The target is a bacterial ABM domain-containing protein.

Target sequence: MAVCTIFDMPGVSQAQYEAVCRDLNHGKLLTSLSDWPGGGILSHTSGPTPTGWRVIDVWESEEDFRRFGEMLGPLMQKHGFPNIQPQVFPVHNLVNRGVGQTR

Starting nanobody, numbered sequentially along the chain: EVQLQASGGGFVQPGGSLRLSCAASGSTFNFFDRGWFRQAPGKEREFVSAIDVQDPSISYYADSVKGRFTISRDNSKNTVYLQMNSLRAEDTATYYCAPVYKLAGEWRPFYWGQGTQVTVSS

All structures here, and every verdict on whether a swap helps, hurts or preserves binding, are computed rather than measured.

The first candidate makes the swaps F31->Y + V53->H in the starting nanobody, our initial reference. In CDR1, F31 lies against target G73, M76, Q77 and F81 through N83, with a backbone hydrogen bond to I84. In CDR2, V53 touches target N83. The pair is predicted to weaken binding. Y31 hydrogen-bonds to the backbone of target F81 but gives up G73, M76 and I84, while H53 touches target N83 and Q85. The added hydroxyl may draw the ring out of its nonpolar seat, though the histidine could also be responsible.

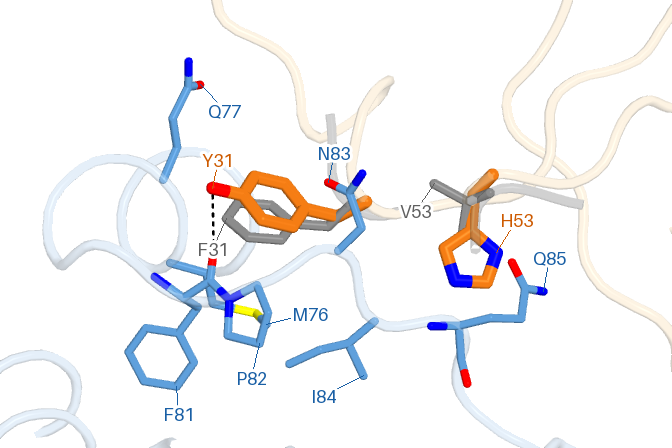
F31->Y + V53->H near target M76, F81 and N83, with old side chains gray, new ones orange and target residues blue. Here and below, any dashes link polar atoms that lie close in one sampled model; the description keeps to bonds found in a majority of the models.

F29->L + R108->Y alters a CDR1 residue whose backbone hydrogen-bonds to target Q77, and the CDR3 arginine that forms a salt bridge with target E62. This candidate scores far below the reference. It cannot be placed reliably on the target, so its contacts are unknown. Tyrosine cannot replace the arginine's charge, which is one plausible cause.

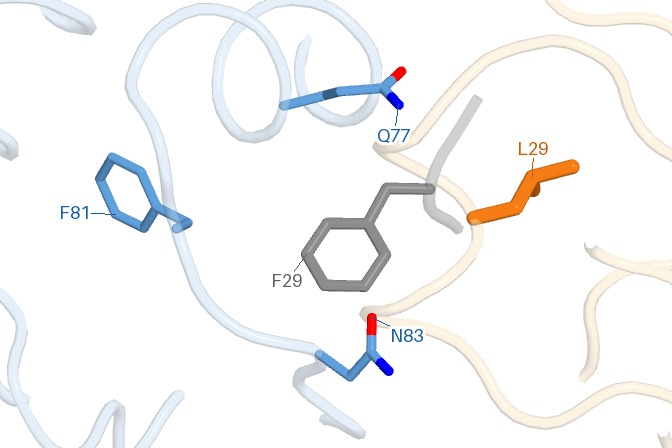
F29->L, overlaid on the reference pose, beside target Q77, F81 and N83.

Next comes F32->L + L103->N. In CDR1, F32 rests on target F7 and P86, while L103 in CDR3 covers target V3, E62, V88, F89 and P90. The predicted effect is strongly negative, and no dependable complex emerges. A polar amide probably suits that largely hydrophobic strand surface poorly, and shrinking residue 32 may add to the cost.

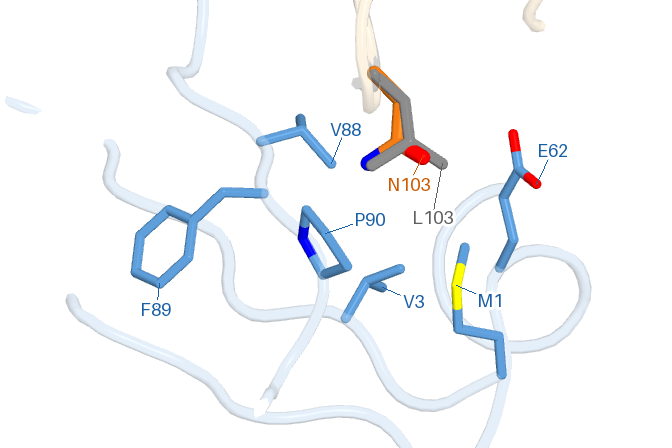
L103->N, overlaid on the reference pose, among target V3, V88, F89 and P90.

K102->F + R108->Y replaces two positive CDR3 residues: K102 only grazes target Q85 and V88, whereas R108 pairs with target E62. The swaps are expected to hurt badly, and the binder's position becomes uncertain. Both candidates with Y108 have now fared very poorly, which casts suspicion on that swap without isolating it.

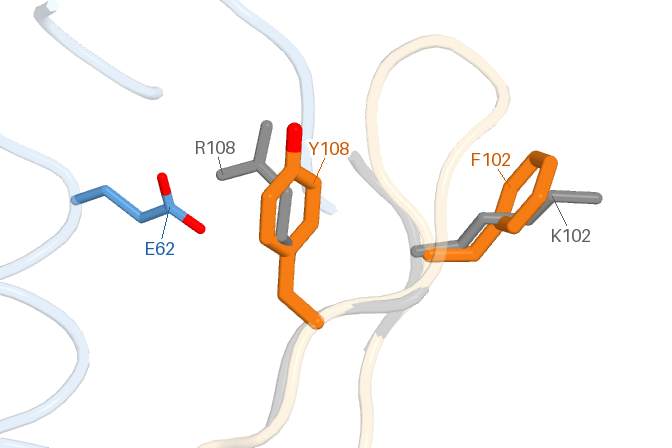
K102->F + R108->Y, overlaid on the reference pose, with target E62.

In N30->S + L103->M, the CDR1 asparagine has only glancing contact with target N83, and the leucine sits on the target strands around V88. The candidate scores below the reference. S30 stays peripheral, and M103 keeps the hydrophobic contacts but loses target E62. Flexible methionine may fit less snugly than branched leucine, although an effect of serine on the loop cannot be excluded.

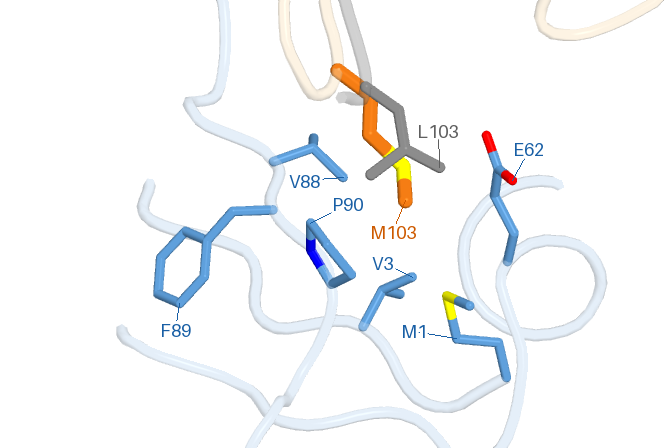
L103->M against target V3, E62, V88, F89 and P90.

F31->I + R108->H changes the ring lodged beside target M76 and F81, along with the salt-bridge partner of target E62. Predicted binding is about unchanged, and the reference stays. I31 touches less of the target but retains M76, F81 and the backbone bond to I84, while H108 hydrogen-bonds to target E62. Binder Y101 loses target R66, and binder L103 loses target P90. A nonpolar residue at 31 and a polar partner for the glutamate seem to preserve the essentials.

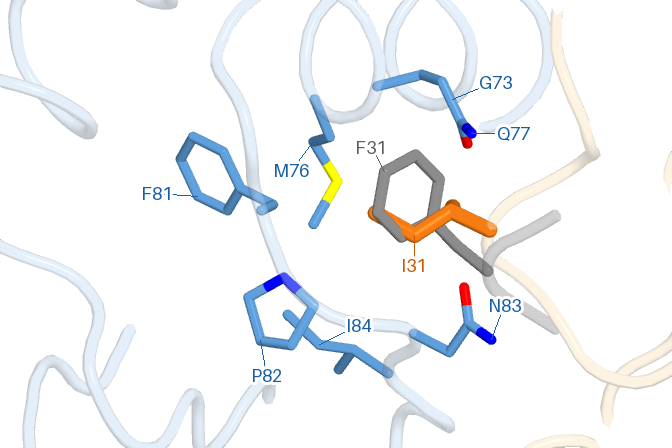
F31->I beside target M76, F81 and I84.

F29->Y + F110->V involves two binder phenylalanines. F29 bonds to target Q77 through its backbone, and F110 in CDR3 leans on F65 and R66 of a target helix. The pair is predicted to weaken binding greatly, leaving no trustworthy arrangement to inspect. Valine may be too short to cover the helix, and the tyrosine's share is unknown.

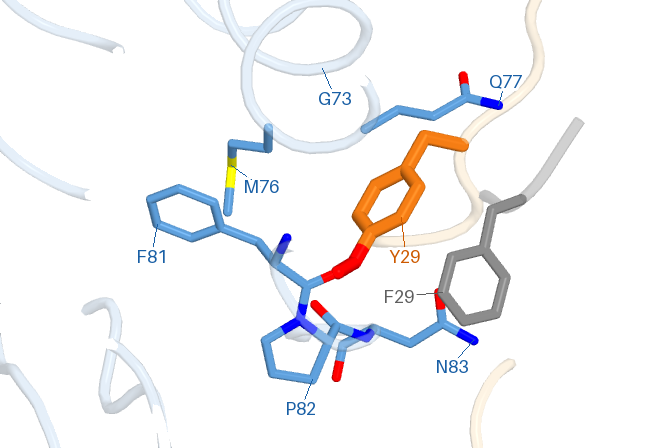
F29->Y near target G73, M76, Q77 and F81.

With F32->W + A104->E, the ring on target F7 and P86 grows, and a CDR3 alanine with no steady target contact becomes acidic. The predicted effect is positive, and this candidate becomes the reference. W32 keeps both partners, reaches target G69 and G73, and hydrogen-bonds to the G69 backbone. E104 meets target P90. Glycines leave a helix face open, which probably suits a broad indole and its NH donor, though either swap may contribute. The gain comes although binder D33 and V100 lose their backbone bonds to target Q85 and binder R108 nears the like-charged target R66.

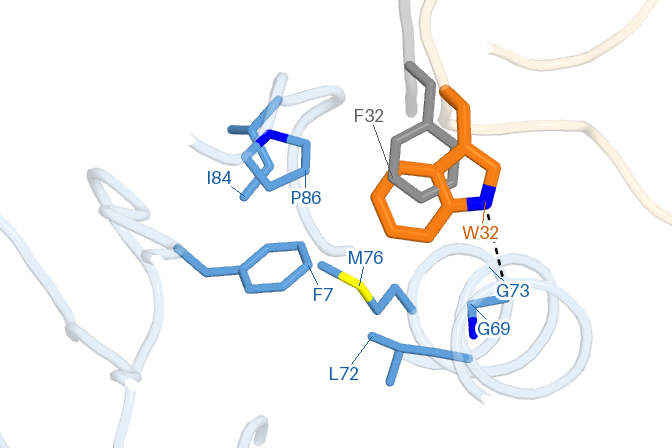
F32->W among target F7, G69, G73 and P86.

On this background, L103->G + F110->L trims the leucine touching target E62, V88 and F89, and the ring touching target F65, R66 and G69. It scores far below the reference, with no reliable binding geometry. Glycine removes the side chain and loosens the loop, so two hydrophobic supports of CDR3 are probably compromised together.

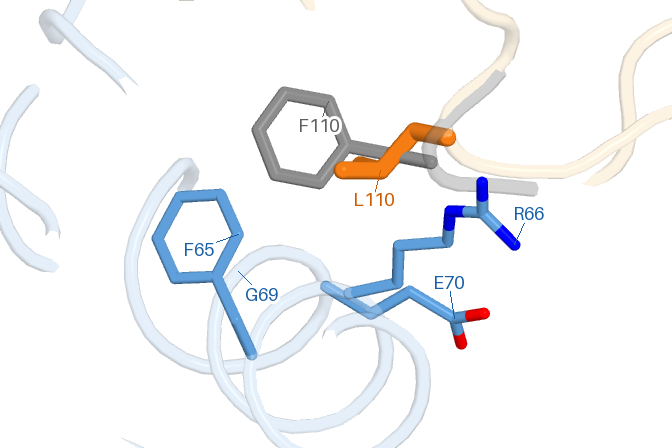
F110->L beside target F65, R66, G69 and E70.

L103->N + F110->D puts polar residues on those same strand and helix contacts. The predicted effect is again strongly negative, and the complex is too uncertain to read. Burying an amide and a carboxylate against nonpolar surfaces is likely costly, and nearby target E70 might repel the aspartate.

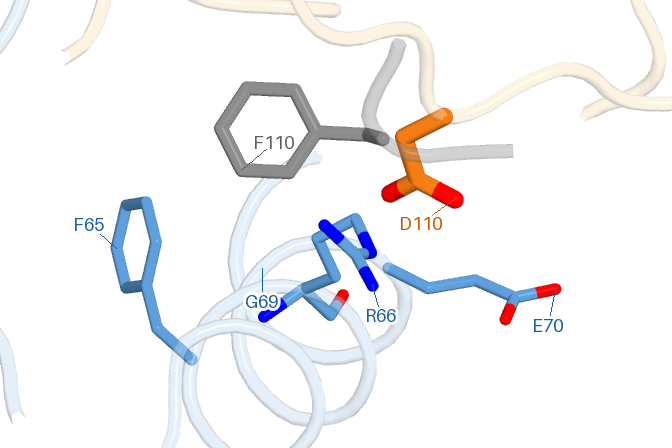
F110->D, overlaid on the reference pose, near target F65, R66 and E70.

F31->G + F110->W removes the ring contacting target G73, M76, Q77, F81 and N83, and enlarges the one on target F65, R66 and G69. This is expected to hurt considerably. The binder shifts: G31 merely brushes target N83, and W110 leaves target R66 for F7. Binder W32 loses target F7 and its bond to G69. The vacancy at 31 and competition between the tryptophans are both plausible causes.

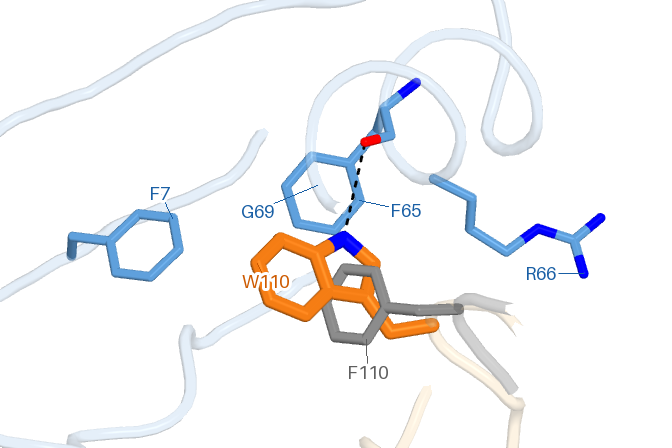
F110->W with target F7, F65, R66 and G69.

T28->S + F110->L shortens a CDR1 threonine now resting on target P74, together with the ring on target F65, R66 and G69. The pair is predicted to weaken binding sharply. S28 only skims target Q77, L110 no longer reaches target F65, and binder W32 loses target G73 and its bond to G69. The ring at 110 may help seat the neighboring tryptophan, although the serine could matter too.

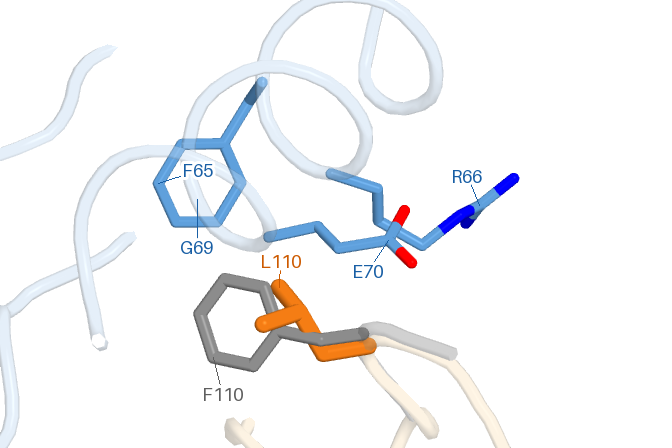
F110->L facing target F65, R66 and G69.

T28->S + W32->L combines the same swap beside target P74 with replacement of the indole spanning target F7, G69, G73 and P86. The candidate scores below the reference. S28 touches target G73 and P74, but L32 holds only target P86. Backbone bonds to target I84 and Q85 return, apparently without making up for the tryptophan's reach and hydrogen bond.

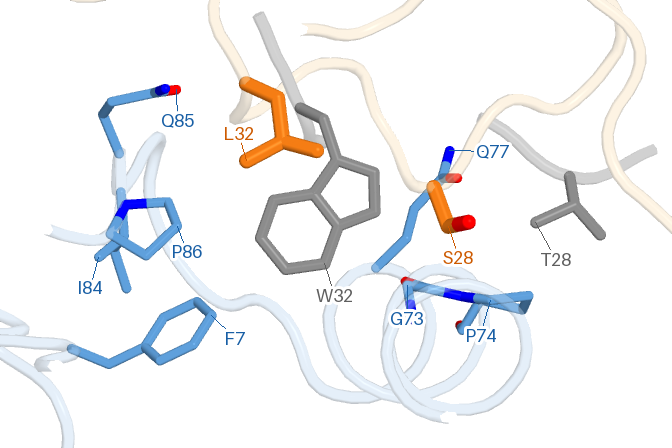
T28->S + W32->L near target F7, G73, P74 and P86.

In E104->D + F110->Y, the acid on target P90 gets shorter and the ring on target F65, R66 and G69 gains a hydroxyl. The predicted effect is severely negative. No credible placement is found, so contacts cannot explain why such conservative swaps cost so much.

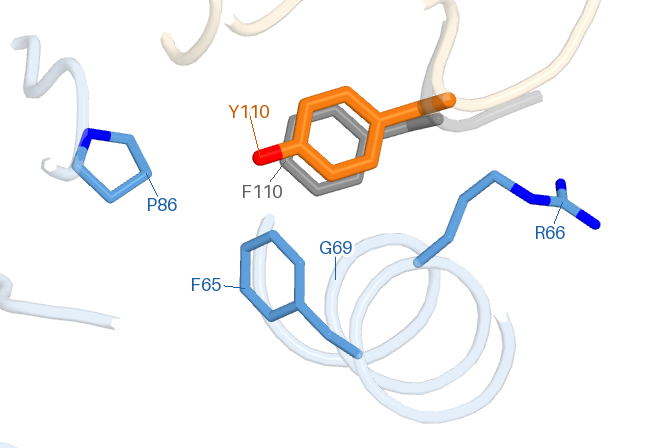
F110->Y beside target F65, R66, G69 and P86.

V53->I + R108->I enlarges the valine on target N83 and replaces the arginine lying close to both target E62 and R66. It scores far below the reference and has no well-defined position on the target. Isoleucine would ease repulsion from R66 but offers E62 no polar partner, which may be the greater loss.

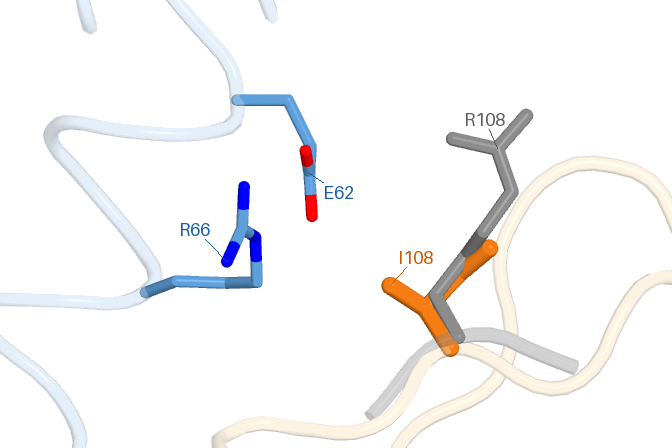
R108->I with target E62 and R66.

K102->Q + Y111->W neutralizes the lysine that grazes target Q85 and V88, and enlarges the CDR3 aromatic on target E70. The pair is predicted to strengthen binding and is carried forward as the reference. Q102 hardly reaches target V88 and W111 stays on target E70, while binder E104 gains contact with target F89 and a backbone-to-backbone bond with V88. CDR3 may settle better against the strand, but neither swap can be credited alone.

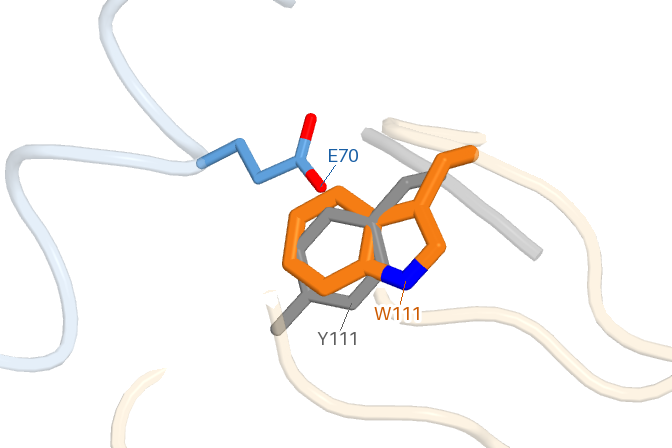
Y111->W against target E70.

F31->Y + L103->D alters the ring on target G73, M76 and F81 through N83, and the leucine on target V88 and F89. The swaps are expected to hurt greatly, and no convincing complex results. A charge on the hydrophobic strand is a likely cause, perhaps compounded by the hydroxyl at 31.

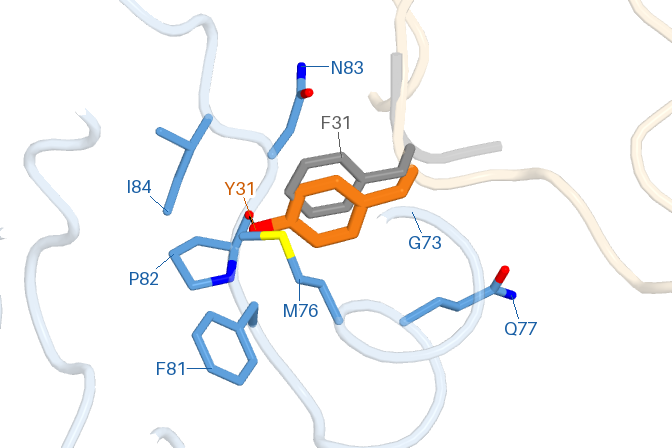
F31->Y near target G73, M76, F81 and N83.

The best design overall carries F32->W + K102->Q + A104->E + Y111->W. It scores far above the start in predicted binding, and its modelled interface is moderately confident.

Final sequence: EVQLQASGGGFVQPGGSLRLSCAASGSTFNFWDRGWFRQAPGKEREFVSAIDVQDPSISYYADSVKGRFTISRDNSKNTVYLQMNSLRAEDTATYYCAPVYQLEGEWRPFWWGQGTQVTVSS

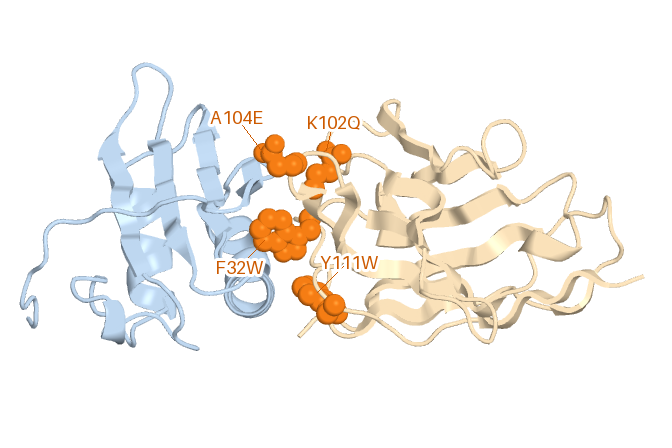
The final complex, with the target pale blue, the binder pale orange and side chains that differ from the start as orange spheres.

The predictions favor a binder that sets hydrophobic side chains from CDR1 and CDR3 on this target, although paired swaps make each positional preference an inference. In CDR1, position 31 suits phenylalanine, or apparently isoleucine, against target M76 and F81. Position 32 does best with tryptophan, which spans target F7, P86 and the helix glycines while bonding to the G69 backbone.

In CDR3, the predictions favor leucine at 103 on target V88 and F89, phenylalanine at 110 on target F65, and arginine or histidine at 108 to engage target E62. Binder Q102, E104 and W111 are worth keeping as members of favorable pairs. Binder Y101, which hydrogen-bonds to target E62 and R66, and binder Q54, which bonds to the target N83 backbone, also support the modelled interface but are untested.

The predictions argue against glycine or tyrosine at 31, leucine at 32, glycine or polar residues at 103, and tyrosine or isoleucine at 108. Binder F29 deserves caution, since both candidates that change it fare very poorly. So does F110: every candidate that replaces it, even with another aromatic, scores far below its reference.